# Shaping a minibinder for a Bacilli nucleotidyltransferase family protein

The target, a nucleotidyltransferase family protein from Bacilli: MAEEAELKAIIQNDQEMLRILKIVKSLNLPDWWICAGFIRNKIWDVLHGYPSDTPLNDIDIIFFDPVDTSIETEENLNEKLHVLDSTMPWSVKNQARMHQKAGFPPFKSSQDGIAHFPELPTAIGVKLTQDGQLLIAAPWGIKELMNLIVSPTPYYQLNSQHYSIYQERLKKKDWQKTWPLLNFKDC

The starting design, a 64-residue minibinder: MTKKEKEKEKEKQATKARPIIRYLLERGVRSKPLRPILHSLLRRIQAASSSSSEEDEELRAAIQ

Predicted starting complex, target first:
């Protein structure tokens, strides 16, 4: 698809994103992705024609290990990341334990975790394969991301028990202040 | 889609394509393997009714 090729081209020609991907790849985490704001903010910056990156509050790293779900393992992984680069706001989360905080059934993979993110442009992940190829995880597609549309994923739509969490999240993020071209749609 | 809706969609695609072209050009994406993406993006600008602007001519020249 043309939009996926464009998304990949943007990432593949950003040396800082590639550097960060290579650091996370070095951990050899099972079913790992960098997701959410890492991709979303970059694409929104590019589509707004901004000459430099807007700051990220965190770099959201996810993986899926249903055997070791301890918080201690996540803390140790975060320490390893800080040894590799102490300047990045690393956030490492095992998707095998994240369903409880949001009140969902257990996730089946990291991509299933991504599918339960609140917004369509946020429900995107990226990784490097062992051979160094860029892969995109987009369980709901990338159309909204690439067209500046903010809509809830199916689990957060108006008729769901999680819609209020989606609304509170949009209020706190206040994205339109930074990215005025965004179009917000409830459906 | 109506004729008006089709023209509006072409303008949306052209508006999206321009900043992506600028981004890739700033990163020096002119190598032969990567030029098809630039040409695909340029075709979206050319398809829109507003494709004759000075900015669009500059982008076209930069890709050549």
């Amino acid at each position: 698809m043309a939009e996926e090729a464009e998304l990949k081209a943007i990432i593949q020609n950003d040396q800082e994103m590639l550097r960060i991907l290579k650091i996370v790849k070095s951990l050899n985490l099972p079913d790992w992705w960098i997701c959410a704001g890492f991709i979303r903010n970059k694409i929104w910056d590019v589509l707004h024609g901004y000459p430099s990156d807007t700051p990220l509050n965190d770099i959201d790293i996810i993986f899926f290990d249903p055997v070791d779900t301890s918080i201690e393992t996540e803390e140790n992984l975060n320490e390893k990341l800080h040894v590799l680069d102490s300047t990045m706001p690393w956030s490492v989360k095992n998707q095998a334990r994240m369903h409880q905080k949001a009140g969902f059934p257990p996730f089946k993979s990291s991509q299933d975790g991504i599918a339960h993110f609140p917004e369509l442009p946020t429900a995107i992940g990226v990784k490097l394969t062992q051979d160094g190829q860029l892969l995109i995880a987009a369980p709901w597609g990338i159309k909204e991301l690439m067209n500046l549309i903010v809509s809830p994923t199916p689990y957060y739509q108006l008729n769901s028990q999680h819609y209020s969490i989606y609304q509170e999240r949009l209020k706190k993020k206040d994205w339109q202040k930074t990215w005025p071209l965004l179009n917000f749609k409830d459906c | 889609m109506t004729k008006k809706e089709k023209e509006k969609e072409k303008e949306k695609q052209a508006t999206k394509a321009r900043p992506i072209i600028r981004y890739l050009l700033e990163r020096g994406v002119r190598s032969k393997p990567l030029r098809p993406i630039l040409h695909s993006l340029l075709r979206r600008i050319q398809a829109a009714s507003s494709s004759s602007s000075e900015e669009d001519e500059e982008l076209r020249a930069a890709i050549q």

Let us begin with the site, a largely helical surface where the target's nonpolar Ala9, Ile10, Val46 and Leu47 lay among polar Glu3, Glu6, Asn13 and Lys42. The binder's first helix covered the nonpolar patch, while its second met target Glu6. Every structure and binding effect here was computed, and would need confirming by experiment.

Each candidate was made from, and compared with, the best design so far, which we will call the template.

## Leu41→Arg

Binder Leu41, in the second helix, rested against target Glu6. With arginine there, the candidate ranked worse. Arg41 kept the contact and added a salt bridge, so the contacts alone did not explain the result. Perhaps the bridge offered little because binder Arg44 already paired with that glutamate.

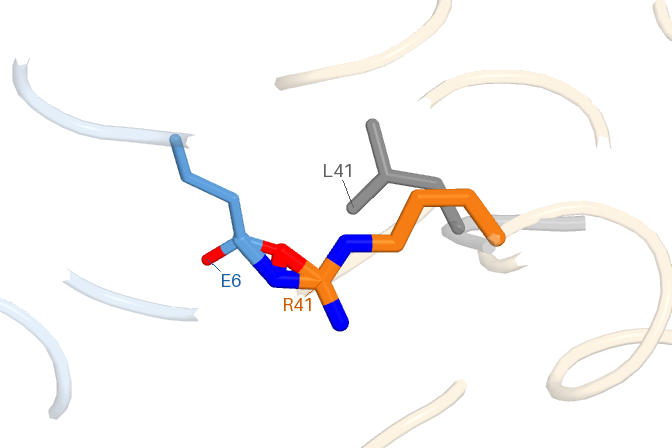
Leu41→Arg beside target Glu6, with the old side chain gray, the new one orange and the target blue. Dashes in these pictures mark polar contacts in a single prediction; a bond that most other predictions lack is treated as absent in the text.

## Leu24→Lys

In the first helix, binder Leu24 lay against target Ala9 and Asn13. Lysine was predicted to weaken binding greatly, and the binder could no longer be placed reliably. This spot probably suited leucine's particular nonpolar shape better than a long, charged side chain.

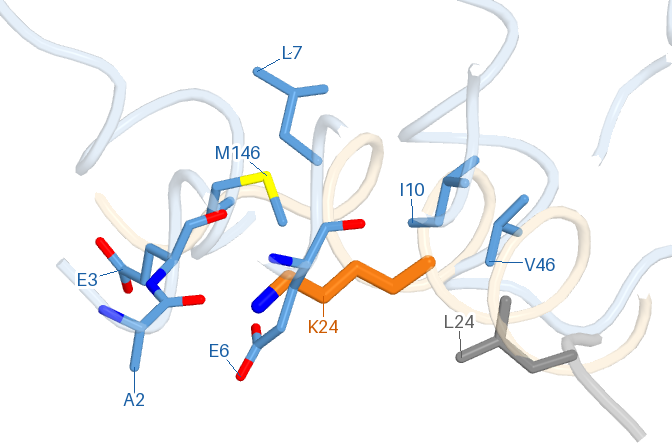
Leu24→Lys laid onto the earlier pose, with target residues including Glu6, Ile10 and Val46.

## Tyr23→Ser/Arg27→Glu

Binder Tyr23 touched target Ile10, Lys42 and Val46 and hydrogen-bonded to the Ile10 backbone. A turn along, Arg27 met target Asn13, near the like charge of Lys42. Replacing both sharply reduced predicted binding, leaving no dependable pose. Losing the ring plausibly outweighed any benefit of reversing the charge, although the effects were not separated.

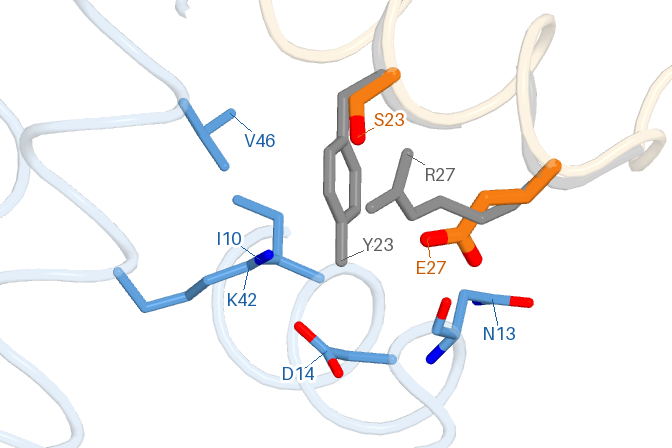
Tyr23→Ser/Arg27→Glu laid onto the earlier pose, near target Ile10, Asn13, Lys42 and Val46.

## Lys12→Arg/Lys16→Phe

Earlier in that helix, binder Lys12 had no lasting partner, while Lys16 formed a salt bridge with target Glu3. Predicted binding improved with this pair, and the candidate became the template. Arg12 touched and hydrogen-bonded to target Asn147, and Phe16 settled against Asn147 and Leu148. Together they apparently gained more from this additional surface than the salt bridge had supplied.

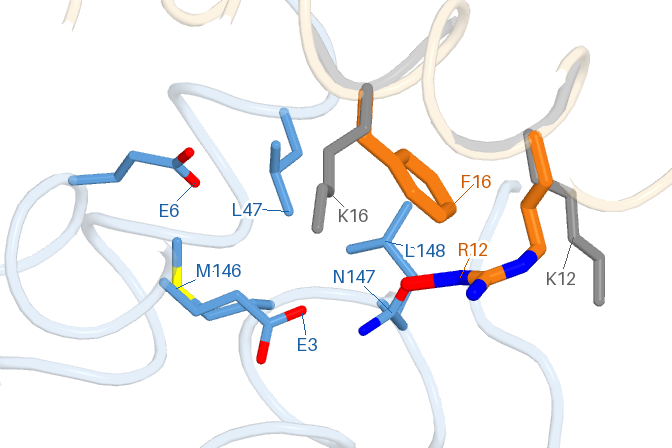
Lys12→Arg/Lys16→Phe with target Glu3, Leu47, Asn147 and Leu148.

## Gln13→Tyr/Tyr23→Phe/Val29→His

Binder Gln13 grazed target Asn147, Tyr23 held its place against Ile10, Lys42 and Val46, and Val29, in the loop, touched Asn13. The combination was predicted to destabilize the complex severely. No trustworthy pose emerged. Phenylalanine lacked the hydroxyl for bonding to the target backbone, but crowding by either of the other replacements could also have been responsible.

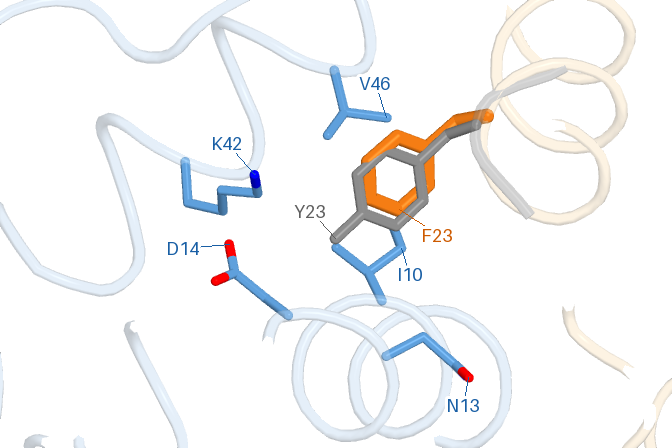
Tyr23→Phe laid onto the earlier pose, among target Ile10, Asp14, Lys42 and Val46.

## Pro19→Asn

Binder Pro19 sat within the first helix, against target Leu47. Asparagine was predicted to strengthen binding and was carried forward. Asn19 retained that contact, reached target Gly49 and hydrogen-bonded to the Leu47 backbone. Binder Phe16 now touched Leu47 too, and Arg12 traded its earlier contacts for bonds to the backbone of target Asn147 and Leu181. Unlike proline, asparagine could donate hydrogen bonds, and removing proline may also have relaxed the helix.

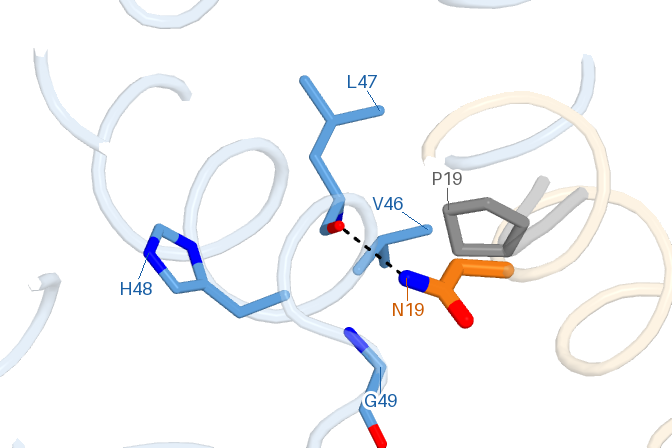
Pro19→Asn beside target Val46, Leu47, His48 and Gly49.

## Glu9→Arg/Arg12→Ala/Leu24→Pro

Binder Glu9 brushed target Asn147, Arg12 bonded to the backbone of Asn147 and Leu181, and Leu24 covered Ala9 and Asn13. This candidate ranked far worse, with no reliable placement. Alanine could not reproduce arginine's bonds, and proline may have distorted the first helix, but no single cause was isolated.

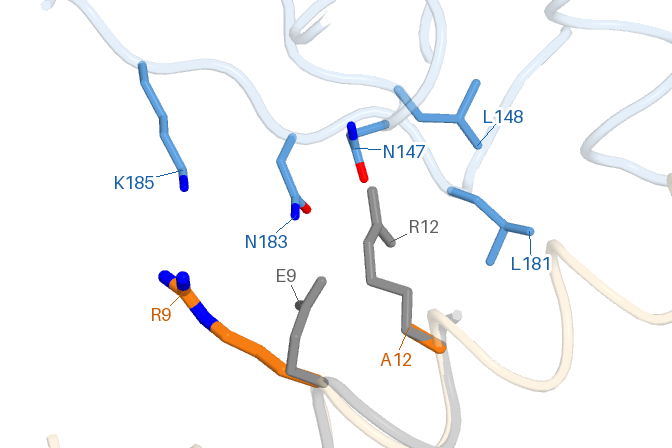
Glu9→Arg/Arg12→Ala laid onto the earlier pose, near target Asn147, Leu148 and Leu181.

## Asn19→Pro/Arg27→Lys/Ile37→Val

Binder Asn19 and Arg27 bonded to the backbone of target Leu47 and Asn13, respectively, while Ile37, in the second helix, touched Ala5. Together the replacements were predicted to be harmful. Pro19 and Lys27 still touched those partners but lost the hydrogen bonds, Val37 shifted to target Glu6, and Arg12 released Leu181. Restoring proline was a likely contributor, since it undid an earlier gain.

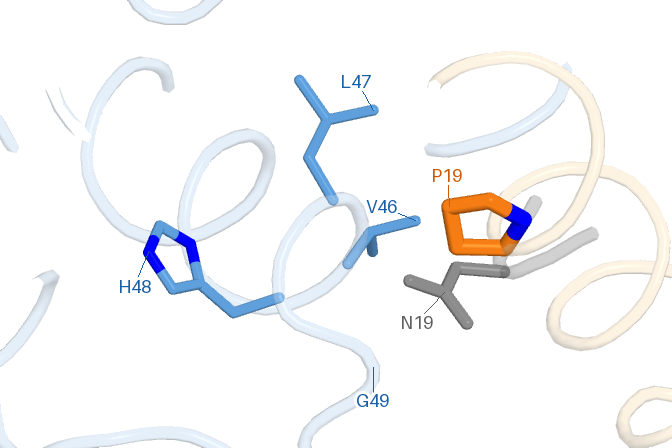
Asn19→Pro beside target Val46, Leu47, His48 and Gly49.

## Phe16→Glu/Ile20→Leu/Leu24→Val

These binder residues formed a nonpolar stripe: Phe16 on target Leu47, Asn147 and Leu148, Ile20 on Ile10 and Leu47, and Leu24 on Ala9 and Asn13. Predicted binding was greatly reduced, and the pose became uncertain. Putting a charge beside the target's leucines may have been costly, as may reshaping the rest of the stripe.

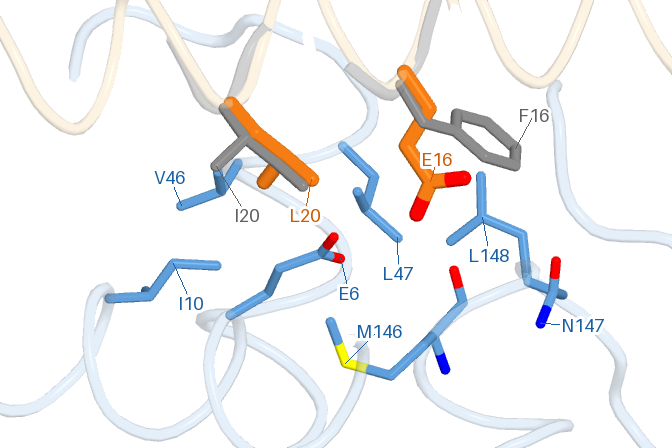
Phe16→Glu/Ile20→Leu laid onto the earlier pose, with target Ile10, Leu47, Asn147 and Leu148.

## Ile37→Val

Here binder Ile37, against target Ala5, was shortened on its own. Predicted binding was essentially unchanged, so the template stayed. Val37 touched target Ala5 and Glu6, binder Tyr23 gained a hydrogen bond to Asp14, and binder Leu34 met Ala9. Notice that extra contacts did not guarantee a better rank.

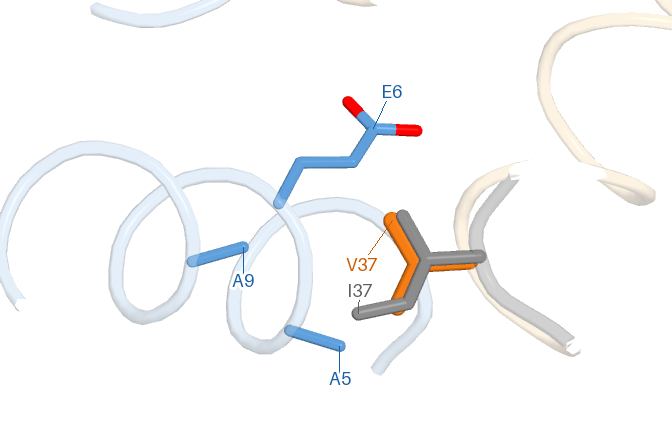
Ile37→Val beside target Ala5, Glu6 and Ala9.

## Arg27→Lys/Val29→Ala/Ile37→Val

Binder Arg27 and Val29 both touched target Asn13, the arginine also bonding to its backbone and lying near Lys42, while Ile37 met Ala5. This trio was predicted to stabilize the complex and entered the template. Lys27 and Ala29 stayed on Asn13, without the backbone bond, Val37 touched Ala5 and Glu6, and binder Tyr23 bonded to Asp14. Since Val37 alone had been neutral, the gain presumably involved the other replacements, perhaps through less repulsion from target Lys42 or an easier fit around Asn13.

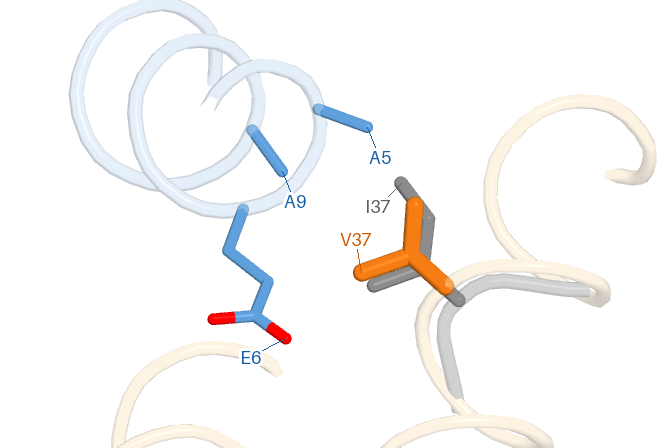
Ile37→Val with target Ala5, Glu6 and Ala9.

## Lys10→Leu/Gln46→Ala/Ile63→Val

These binder residues, one in each helix, had no consistent contact with the target. The candidate ranked about the same and was not kept. The new side chains also stayed clear, which probably explained the tolerance, although binder Arg12 lost its bond to target Leu181 and Tyr23 its contact with Lys42.

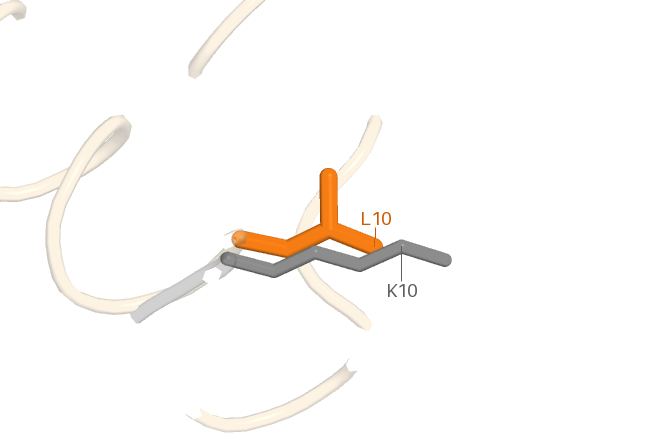
Lys10→Leu, with no target residue close enough to draw.

## Leu34→Asp

Binder Leu34, in the second helix, leaned on target Ala9. Aspartate was predicted to be harmless but no help, and leucine remained. Asp34 hydrogen-bonded to target Asn13 while binder Val37 took up Ala9, possibly offsetting the lost packing.

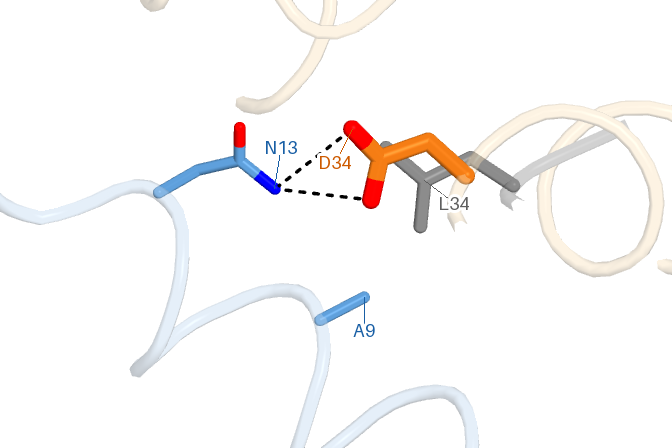
Leu34→Asp beside target Ala9 and Asn13.

## Glu26→Ser

Binder Glu26, in the first helix, had no regular target partner. Serine left predicted binding about the same and was not adopted. It found no partner either, suggesting that this position contributed little.

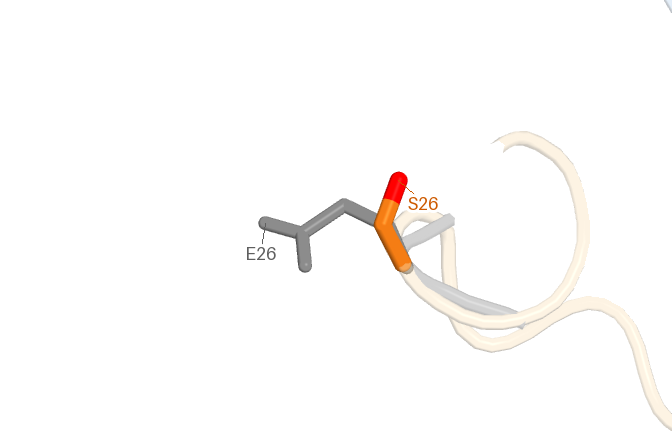
Glu26→Ser, with no target residue near enough to show.

## Phe16→Trp/Asn19→Thr

Binder Phe16 covered target Leu47, Asn147 and Leu148, while Asn19 bonded to the Leu47 backbone and touched Gly49. The pair was predicted to weaken binding. Trp16 kept the same partners, but Thr19 only skimmed target Val46, Leu47 and Gly49, and binder Arg12 lost its backbone bonds. Threonine may have been too short to bond as asparagine had, or the larger ring may have shifted the helix.

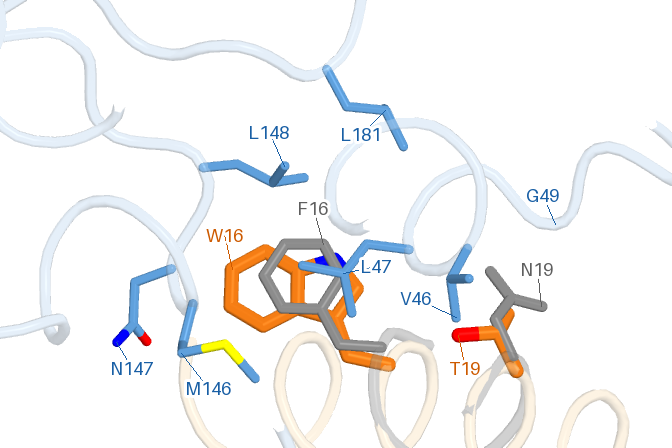
Phe16→Trp/Asn19→Thr with target Leu47, Gly49, Asn147, Leu148 and Leu181.

## The final design and what the predictions favored

The best design carried Lys12→Arg/Lys16→Phe/Pro19→Asn/Arg27→Lys/Val29→Ala/Ile37→Val. It ranked far better than the start, with a confidently predicted interface.

Its sequence: MTKKEKEKEKERQATFARNIIRYLLEKGARSKPLRPVLHSLLRRIQAASSSSSEEDEELRAAIQ

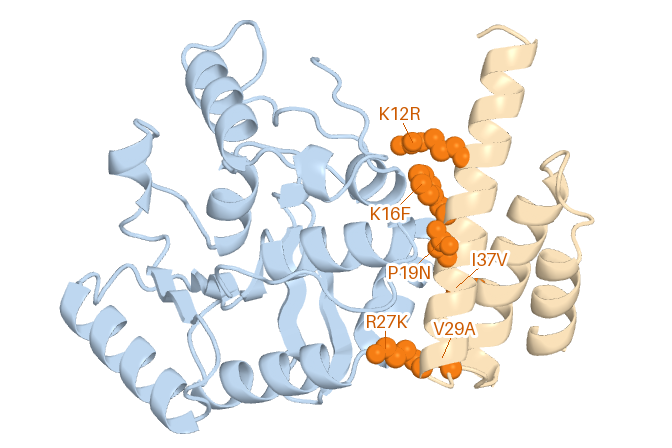
The whole final complex, with the target pale blue, the binder pale orange and side chains that differ from the start as orange spheres.

So what did this target want? The predictions favored a first helix presenting Phe16, Ile20, Tyr23 and Leu24, aromatic and aliphatic side chains spanning target Leu148, Leu47, Val46, Ile10 and Ala9. Alongside these, they favored donors able to reach the target's backbone: binder Asn19 for Leu47, Arg12 for Asn147 and Leu181, and Tyr23 for Ile10. Of these positions, only 19 and 24 were tested alone.

Around target Asn13, binder Lys27 and a small Ala29 were favored in combination with Val37. In the second helix, positions 34 and 37 tolerated the replacements tried, while Leu41 and the positively charged Arg44 engaged target Glu6.

The predictions argued against lysine at binder position 24 and arginine at 41. With less certainty, they also discouraged an acid at 16, removing Tyr23, putting proline in the first helix, and giving up the backbone bonds of Arg12 and Asn19.